# Reading a nanobody interface on a response regulator receiver domain

The target is a response regulator receiver domain-containing protein from Rikenellaceae.

Target sequence: MKILVVEDDEVTLKALEYRLRLSGYDISIASDGEVATKLIKGETFDLIVSDILMPHANGMELLNLVRREMKLSTPFIVMSFLGQPGNTRKAMEIGASDYVEKPIDVDELIAKIEKYKR

Starting nanobody, numbered sequentially along the chain: QVQLVESGGGVVQAGGSLRLSCAASGSISSISALAWYRQAPGNVRRLVAAITARRGYTNYEDSVRGRFTISRDNAENTVSLQMNSLKPEDTAIYYCNVQGVDVARLTSYGSWGQGTQVTVSS

The two are predicted to dock like this:
């Protein structure tokens, strides 16, 4: 299963990459939305995990790219701050598949990823 | 363990201003974001403002946008909330929150302060 993880904080991104690879996933990483956009346009991913808040192309813009411009149904899990029901709801309305709240519990994230495994 | 100490709360008249401050100390491995939350009586704790530690990307609750400003002092692991044009509905306990990664365990964490009361009288 090939997964793209998008997260602004490099230490968080590396921690997620390490922990998810230990679970047997094929992980690509992006630390900003421009890198994420290039990867999404140049490769096929089975699932995308993205932070909502990033510089240059936030997670909502990536979700719009995937759903509206590229018309893809790729599972898209958003990561959000606790207590932001408005942003989470907006992401789900655009077509996000699921969400997890920060700080990220990797076991919870894996459980949500497994829901979309074929 | 991260220790969080809030300061700057108090009683103020509507239309007034307050500046909250939160200092983070202790075993700080890597901070990814800092935030202010608030909880009014009978309500759940809700996000007021957040700032990402590395790039300073901010997000605000709609009701405070344009009135409150979150900022971080890069040198001191301190986050501040400047609250202007205060209204009675801003009355709440305000909590500092820090999120980060424990690099030794490669696990995400979050820590909370004890809270500081803000009371806005009409």
């Amino acid at each position: 299963m090939k997964i793209l993880v998008v997260e602004d904080d490099e230490v968080t991104l590396k921690a997620l990459e390490y922990r998810l690879r230990l679970s047997g996933y094929d992980i690509s990483i992006a630390s900003d939305g421009e890198v994420a956009t290039k990867l999404i346009k140049g490769e096929t991913f089975d699932l995308i995990v993205s932070d909502i808040l990033m510089p240059h192309a936030n997670g909502m813009e990536l979700l719009n790219l995937v759903r509206r411009e590229m018309k893809l149904s790729t599972p898209f899990i958003v990561m959000s701050f606790l207590g932001q029901p408005g942003n989470t709801r907006k992401a789900m309305e655009i077509g996000a598949s699921d969400y997890v709240e920060k700080p990220i519990d990797v076991d919870e994230l894996i459980a949500k990823i497994e829901k979309y495994k074929r | 363990q991260v220790q969080l100490v809030e300061s700057g709360g108090g009683v103020v008249q509507a239309g007034g201003s307050l500046r909250l401050s939160c200092a983070a100390s202790g075993s700080i491995s890597s901070i990814s974001a800092l935030a202010w939350y608030r909880q009014a009586p009978g309500n759940v704790r809700r996000l007021v403002a957040a700032i990402t530690a590395r790039r300073g990307y901010t997000n605000y609750e709609d009701s405070v946008r344009g009135r409150f400003t979150i900022s971080r002092d890069n040198a001191e692991n301190t986050v501040s909330l400047q609250m202007n044009s205060l209204k009675p509905e801003d009355t709440a306990i305000y909590y500092c929150n820090v999120q980060g990664v424990d690099v030794a365990r490669l696990t995400s964490y979050g820590s909370w302060g004890q809270g500081t009361q803000v009371t806005v009288s009409s």

The structures and binding outcomes below are all computed from predicted interfaces; none has been measured.

## CDR3 against the target's Ala15 to Arg19 helix

The first variant edits the starting design, which serves as the template (the best design so far). It combines A33V, L106G and Y109W. In the template, the binder's Ala33 in CDR1 rests on target Phe81. Leu106 in CDR3 packs against target Ala15 and Tyr18, and its backbone hydrogen-bonds to target Arg19. Tyr109, also in CDR3, only grazes target Pro103. Introducing the three edits into the binder is predicted to lower its affinity for the target sharply, so the template stands. The model finds no dependable placement for the variant, so there are no new contacts to read. Glycine has no side chain to fill Leu106's place, which may contribute, but the edits are not separated.

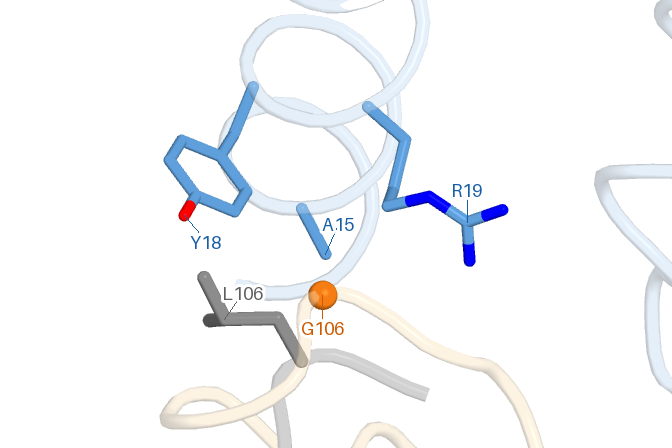
L106G beside target residues Ala15, Tyr18 and Arg19, with the old side chain in gray, the new one in orange and the target in blue. Dashes in these pictures mark polar contacts in a single prediction; some don't hold up in repeat predictions, and the text doesn't count them.

The next variant pairs N59S with L106W. The binder's Asn59, in CDR2, packs on target Leu53; Leu106 makes the contacts just described. It seems, from the model, that this pair is inconsequential for binding when placed in the template, and neither edit is kept. Trp106 spreads over target Lys14, Ala15, Tyr18 and Arg19, while Ser59 merely skims Leu53 and Gln84. The larger aromatic surface may offset what the smaller serine gives up.

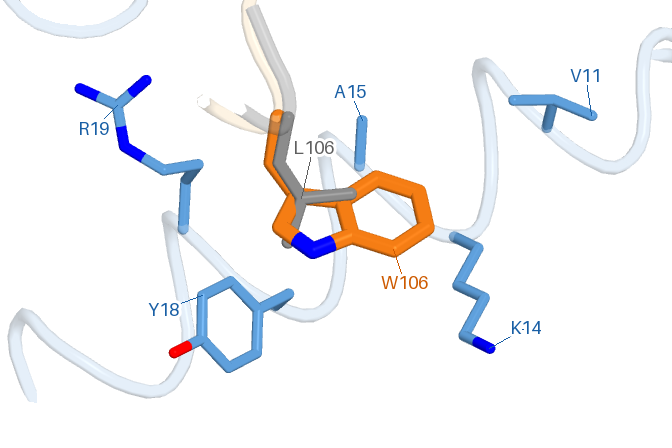
L106W with target residues Val11, Lys14, Ala15, Tyr18 and Arg19.

## The Pro103 and Ile104 loop, and the arginines of CDR2

Now I31F, Q99W and S108W go in together. The binder's Ile31 (CDR1) lightly touches target Asp9. Gln99 (CDR3) packs on target Phe81 and Lys102, and Ser108 (CDR3) on target Pro103 and Ile104. With all three tried, binding to the target drops, per the model, and the template is unchanged. Trp108 reaches widely, adding Thr12, Ala15, Leu16 and Val106 to its contacts, and Trp99 adds Pro103. Elsewhere, the binder's Arg54 and Arg55 lose their salt bridges to target Glu10 and Asp8. Those lost charge pairings may cost more than the bulky side chains bring.

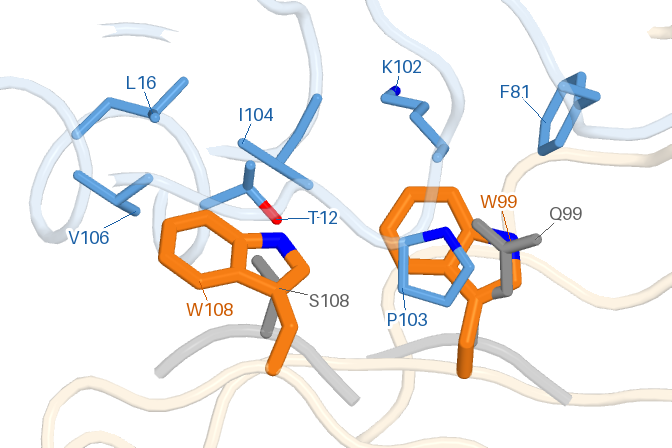
S108W and Q99W with target residues Thr12, Leu16, Phe81, Lys102, Pro103, Ile104 and Val106.

Another variant carries S30L, Y57M and S108Y. The binder's Ser30 (CDR1) packs on target Val11, Tyr57 (CDR2) on target Met54 and Pro55, and Ser108 on Pro103 and Ile104. Relative to the template, the combination is likely detrimental to binding the target, by prediction, and is set aside. Leu30 stays on Val11, but Met57 keeps only Pro55. Tyr108 packs on Thr12, Leu16, Ile104 and Val106, and its side chain hydrogen-bonds to the backbone of Thr12. The binder's Arg55 loses its salt bridge with Asp8. Swapping an aromatic ring for methionine may weaken the hold on Pro55, though the trial cannot single that out.

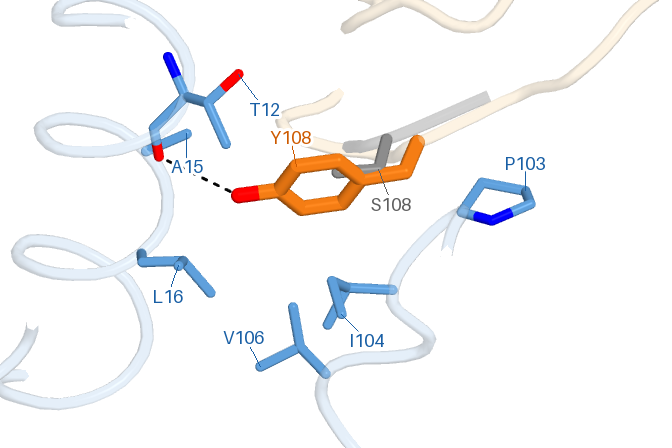
S108Y with target residues Thr12, Ala15, Leu16, Pro103, Ile104 and Val106.

S30L returns, this time with R54K and R55K. In the template, the binder's Arg54 packs on and salt-bridges target Glu10. Arg55 packs on target Asp8 and Pro55, salt-bridges Asp8, and uses its side chain to hydrogen-bond the backbone of target Ser31. What these edits produce, where the target is concerned, is weaker binding, as modelled, and none is adopted. Lys54 keeps its salt bridge, but Lys55 only brushes Asp8 and Ser31. Positive charge alone may therefore not replace what arginine does at position 55.

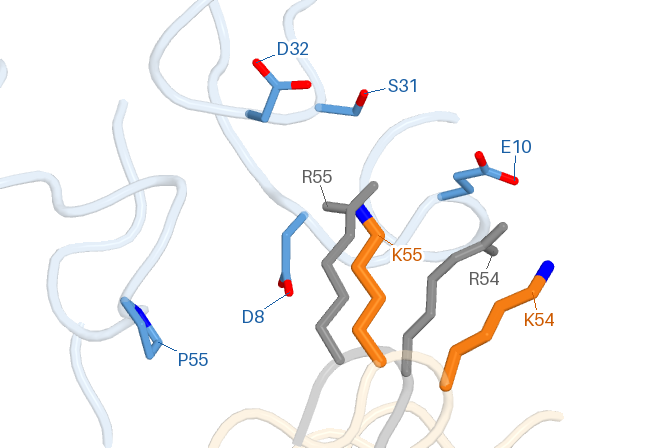
R55K and R54K with target residues Asp8, Glu10, Ser31, Asp32 and Pro55.

R55K is tried again, now beside V101A and Y109S. Arg55 has the contacts just listed; the binder's Val101 (CDR3) packs on target Val11 and Thr12, and Tyr109 still grazes Pro103. As a variant of the template, this is predicted to be a much weaker binder of the target, and the template remains. No trustworthy pose emerges. Alanine offers less hydrophobic surface than valine, which may play a part, but the three edits cannot be told apart.

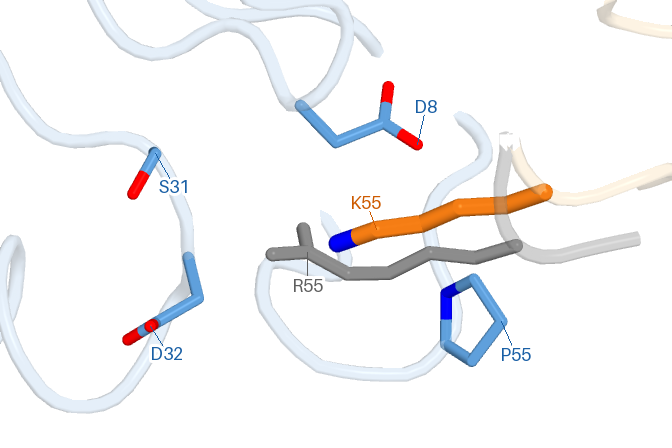
R55K with target residues Asp8, Ser31, Asp32 and Pro55.

## Phe81, Pro55 and the neighboring loops

A50L and G110A come next. The binder's Ala50 (CDR2) packs on target Phe81, and Gly110 (CDR3) just touches target Pro103. Introducing both edits into the binder raises its predicted affinity for the target, and both carry forward into a new template. Leu50 remains on Phe81, and Ala110 now packs on Pro103. The binder's Arg54 moves its salt bridge from Glu10 to Asp9, while Arg55 loses its own to Asp8. A likely reason for the gain is extra hydrophobic surface at both positions, though their shares are unknown.

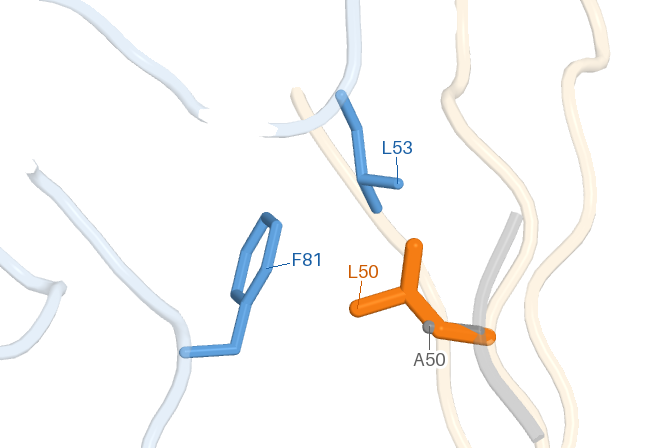
A50L with target residues Leu53 and Phe81.

On that template, Y57W, L106I and S108Q are combined. Tyr57 packs on target Met54 and Pro55, Leu106 on Ala15 and Tyr18 with its backbone bond to Arg19, and Ser108 on Pro103 and Ile104. It seems that the trio, placed in the template, is favorable to binding, according to the prediction; all three edits are kept. Trp57 packs on Asp8 and Pro55. Ile106 keeps the earlier contacts and adds packing on Arg19. Gln108 stays on Pro103 and Ile104, and its side chain hydrogen-bonds to the backbone of Ile104. That added polar contact may help, but no single edit can claim the gain.

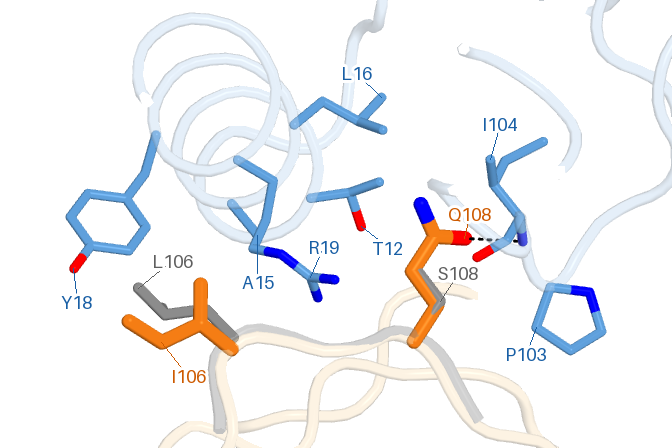
L106I and S108Q with target residues Thr12, Ala15, Leu16, Tyr18, Arg19, Pro103 and Ile104.

## Gln99 and Tyr109 near Lys102 and Pro103

This variant joins Q99L to Y109H. The binder's Gln99 now packs on target Phe81 and Lys102 and hydrogen-bonds through its side chain to the backbone of Lys102; Tyr109 grazes Pro103. With the two edits tried, binding to the target drops steeply, per the model, and the template holds. Leu99 still packs on Phe81 and Lys102 and gains Pro103, but it cannot make the side-chain hydrogen bond. His109 touches Pro103 as lightly as tyrosine did. The missing bond may matter, though it hardly seems enough to explain so large a fall.

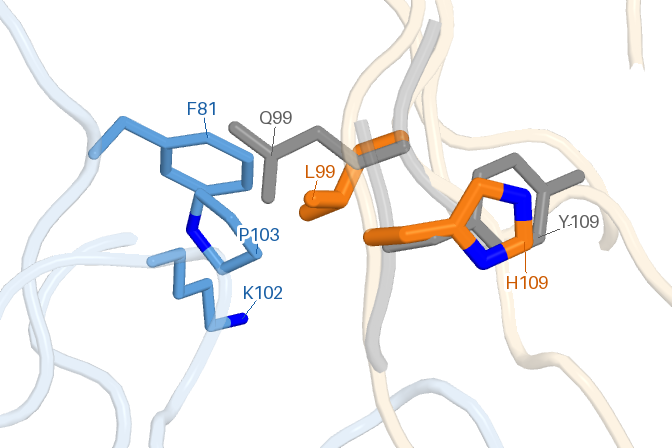
Q99L and Y109H with target residues Phe81, Lys102 and Pro103.

R54N, Q99N and Y109G follow. In this template, the side chain of the binder's Arg54 hydrogen-bonds to the backbone of target Asp8, while Gln99 and Tyr109 are as before. The set is likely, relative to the template, to be strongly detrimental to binding the target, in the model's estimate. It is dropped. The predicted complex has no reliable arrangement. Asparagine at 54 removes a positive charge from an acidic neighborhood, one plausible cost among three changes.

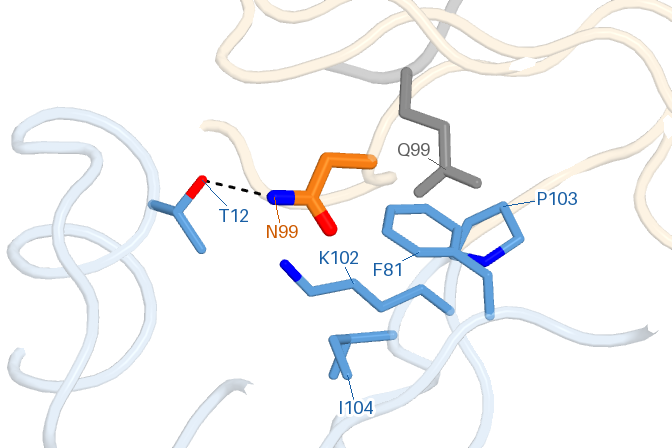
Q99N with target residues Thr12, Phe81, Lys102, Pro103 and Ile104.

A33Y, N59T and V101K are tested together. The binder's Ala33 packs on Phe81, Asn59 on Leu53, and Val101 on Val11, Thr12 and Ala15. What they produce, where the target is concerned, is much weaker predicted binding, and the template is retained. The model cannot place this variant with confidence. Lysine puts a charge where valine met mostly hydrophobic target residues, a probable but unisolated problem.

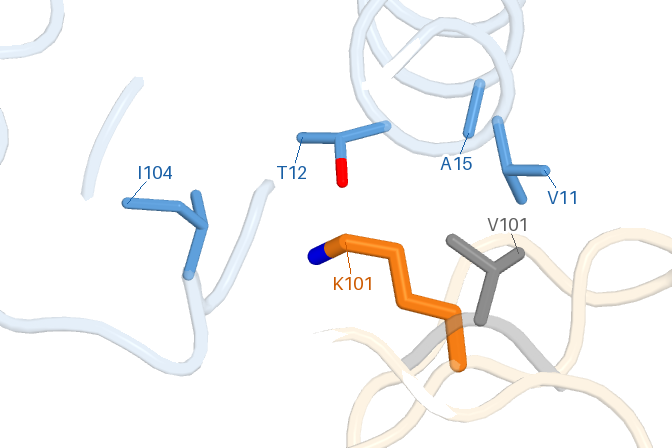
V101K with target residues Val11, Thr12, Ala15 and Ile104.

I31Y and Y109I form the next pair. The binder's Ile31 has only a light touch on target Asp9, and Tyr109 a light touch on Pro103. As a variant of the template, the pair is computed to be a far weaker binder of the target, so neither edit advances. Tyr31 holds no steady contact, Ile109 still grazes Pro103, and the binder's Gln99 loses its hydrogen bond to the Lys102 backbone. These small shifts do not account for the size of the drop.

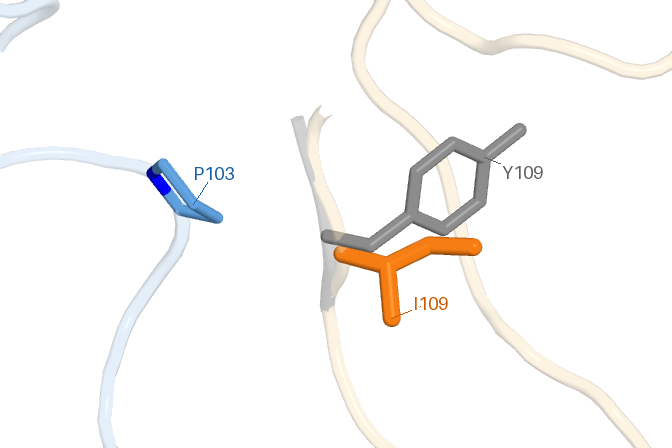
Y109I with target residue Pro103.

## Across the three CDR loops

W57Y is paired with T107S. The binder's Trp57 packs on target Asp8 and Pro55; Thr107 (CDR3) grazes target Arg19. Introducing these edits into the binder keeps its predicted affinity for the target about level, and the template is left as it was. Tyr57 packs on Leu53, Met54 and Pro55, and Ser107 grazes Arg19 as threonine did. Either aromatic side chain seems able to cover Pro55.

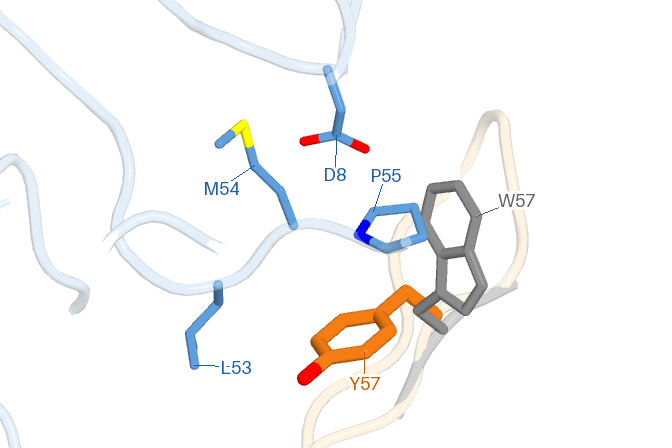
W57Y with target residues Asp8, Leu53, Met54 and Pro55.

S32N, R55M and A110S are introduced next. The binder's Ser32 (CDR1) packs on target Asp9. Arg55 now lies loosely near target Asp8, Ser31, Asp32 and His56, and Ala110 packs on Pro103. It seems that the three, placed in the template, are markedly unfavorable to binding, by the model's reckoning, and they are discarded. Asn32 gains a hydrogen bond to Thr12 and Ser110 stays on Pro103, but Met55 only brushes Asp8 and His56. Losing arginine's positive charge beside acidic residues is a reasonable suspect.

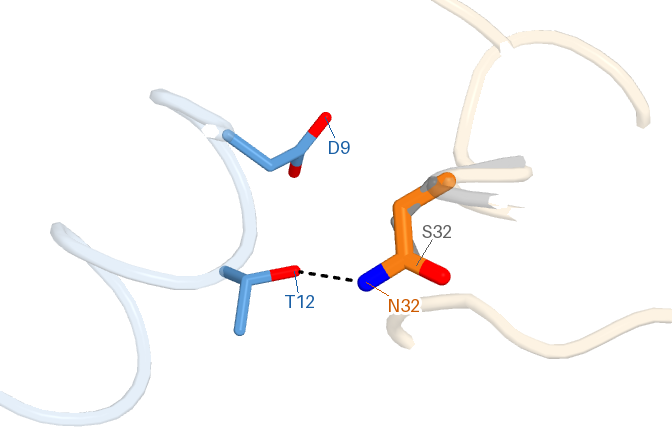
S32N with target residues Asp9 and Thr12.

Q99M, V101Q and Y109L alter three CDR3 positions. The binder's Gln99 packs on Phe81 and Lys102 with its bond to the Lys102 backbone, Val101 covers Val11, Thr12 and Ala15, and Tyr109 grazes Pro103. Once they are tried, binding to the target falls heavily, per the model; the template is untouched. The variant has no pose worth interpreting. The swaps put a polar side chain at 101 and remove one at 99, and both may suit their surroundings poorly.

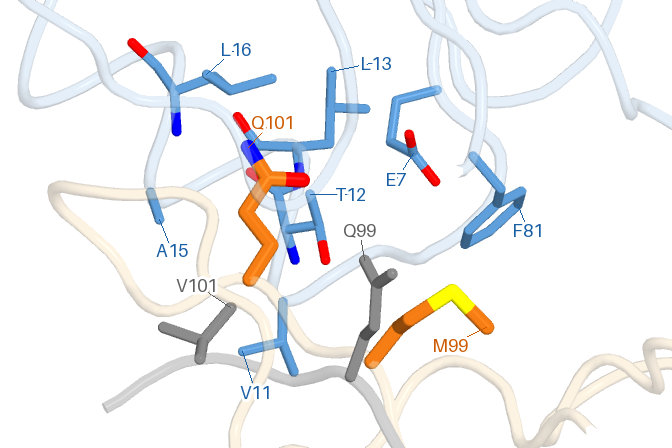
V101Q and Q99M, laid onto the earlier design's pose, with target residues Glu7, Val11, Thr12, Leu13, Ala15, Leu16 and Phe81.

S32G, V101R and I106T make up another set. Ser32 packs on target Asp9, Val101 on Val11, Thr12 and Ala15, and Ile106 on Ala15, Tyr18 and Arg19, with its backbone bond to Arg19. Relative to the template, the set is likely very detrimental to binding the target, as predicted, and is rejected. Again the modelling yields no clear placement. Arginine at 101 and threonine at 106 both make a hydrophobic patch more polar, which may be part of the trouble.

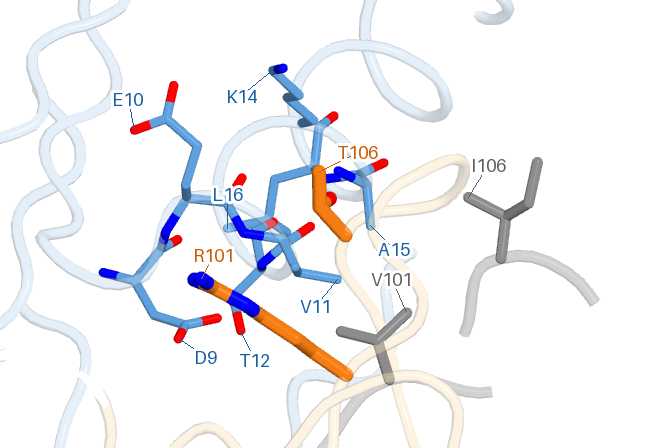
I106T and V101R, laid onto the earlier design's pose, with target residues Asp9, Glu10, Val11, Thr12, Lys14, Ala15 and Leu16.

L50R and T52I change two CDR2 positions. The binder's Leu50 packs on target Phe81, and Thr52 barely reaches target Asp8. What the edits produce, where the target is concerned, is far weaker binding, in the prediction, and Leu50 and Thr52 stay. Arg50 still packs on Phe81, and its side chain hydrogen-bonds to the backbone of Leu53; Ile52 packs on Asp8. However, Arg54 and Gln99 lose their hydrogen bonds to the target's backbone, and Asn59 leaves Leu53. A hydrophobic isoleucine against a charged aspartate is a poor match, and may contribute.

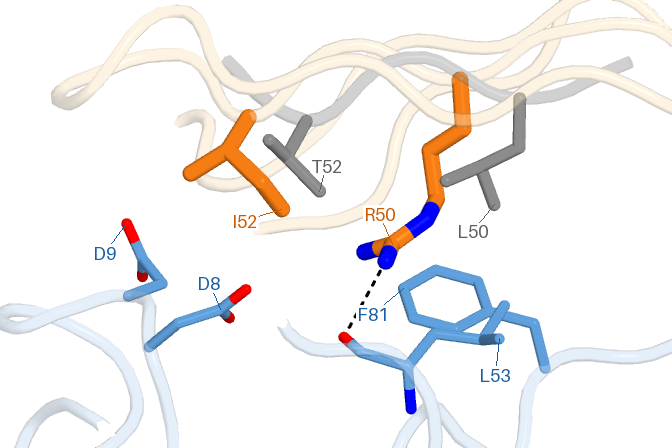
L50R and T52I with target residues Asp8, Asp9, Leu53 and Phe81.

R54L, Q99K and T107A are combined. The binder's Arg54 bonds to the backbone of Asp8, Gln99 packs on Phe81 and Lys102 and bonds to the latter's backbone, and Thr107 grazes Arg19. As a variant of the template, this is a much weaker binder of the target, the model suggests, and nothing is carried over. No stable picture of the complex results. Lysine at 99 would sit near target Lys102, where like charges repel, a possible contributor.

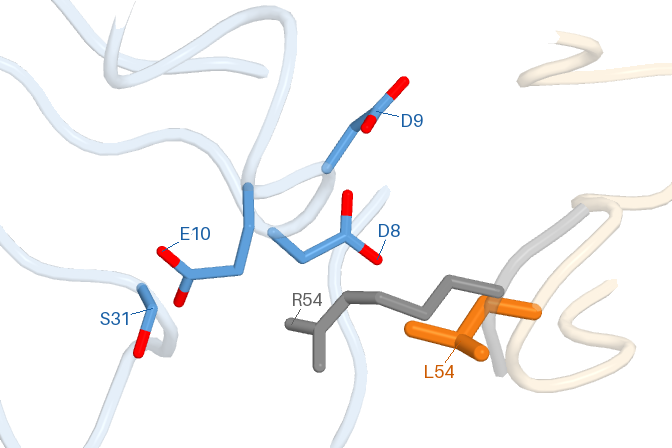
R54L with target residues Asp8, Asp9, Glu10 and Ser31.

S30G, W57Y and Q108F enter together. The binder's Ser30 has no lasting contact in this template, Trp57 packs on Asp8 and Pro55, and Gln108 packs on Pro103 and Ile104 with a side-chain bond to the backbone of Ile104. Introducing them into the binder raises its predicted affinity for the target, and all three are accepted. Phe108 packs on Thr12, Ala15, Leu16, Pro103, Ile104 and Val106. Tyr57 keeps Pro55, Gly30 touches nothing steadily, and Arg54 regains a salt bridge with Asp9. Phe108's broad hydrophobic contact is the likeliest source of the gain, though it was not tested alone.

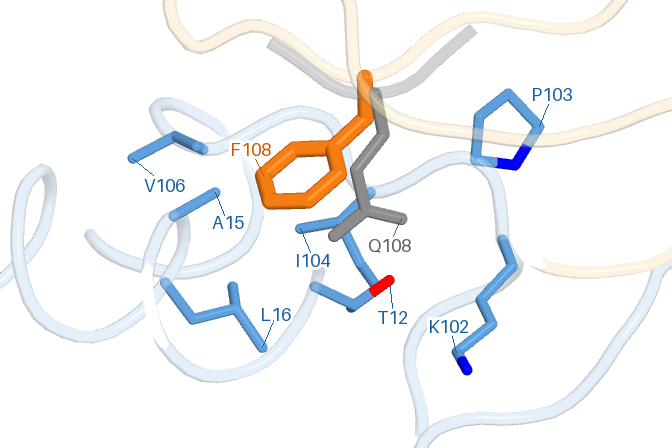
Q108F with target residues Thr12, Ala15, Leu16, Lys102, Pro103, Ile104 and Val106.

## The overall best design

That variant is the overall best, predicted to bind far more strongly than the starting design. It differs from the start by S30G, A50L, L106I, S108F and G110A; position 57 is tyrosine again.

Final sequence: QVQLVESGGGVVQAGGSLRLSCAASGSISGISALAWYRQAPGNVRRLVALITARRGYTNYEDSVRGRFTISRDNAENTVSLQMNSLKPEDTAIYYCNVQGVDVARITFYASWGQGTQVTVSS

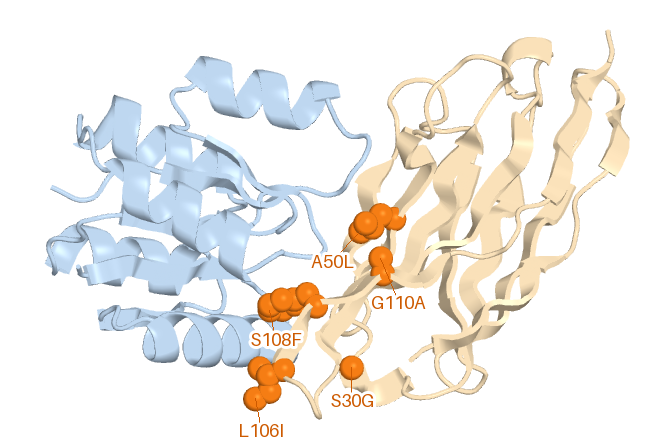
The whole predicted complex, with the target in pale blue, the binder in pale orange and the side chains that differ from the start as orange spheres.

## What this target wants from a binder

The predictions favor a hydrophobic CDR3 against the target's Val11 to Arg19 helix and its Pro103 and Ile104 loop. Position 106 suits isoleucine or leucine, and tryptophan was tolerated; the sets with glycine or threonine fared badly. Position 101 is best left as valine, since every set with alanine, lysine, glutamine or arginine there did far worse. Phenylalanine is the best choice seen at 108. Tryptophan and tyrosine reached much of the same surface, but in losing combinations on an earlier template, so they are not ruled out.

Around target Phe81, the predictions favor leucine at 50, alanine at 33 and glutamine at 99. Alanine at 110 appears to suit Pro103. At 57, tyrosine and tryptophan both seem serviceable over Pro55.

Near the acidic Asp8, Asp9 and Glu10, arginine is favored at 54 and 55. Lysine, though also positive, appeared only in losing sets, as did the uncharged replacements.

Tyr109 is worth keeping: every set that changed it fell sharply, although its contact is slight and the cause is unclear. Most of these edits came in groups, so each preference is a lead to test singly. The main things to avoid are polar or charged side chains at 101 and the loss of arginine beside the acidic residues.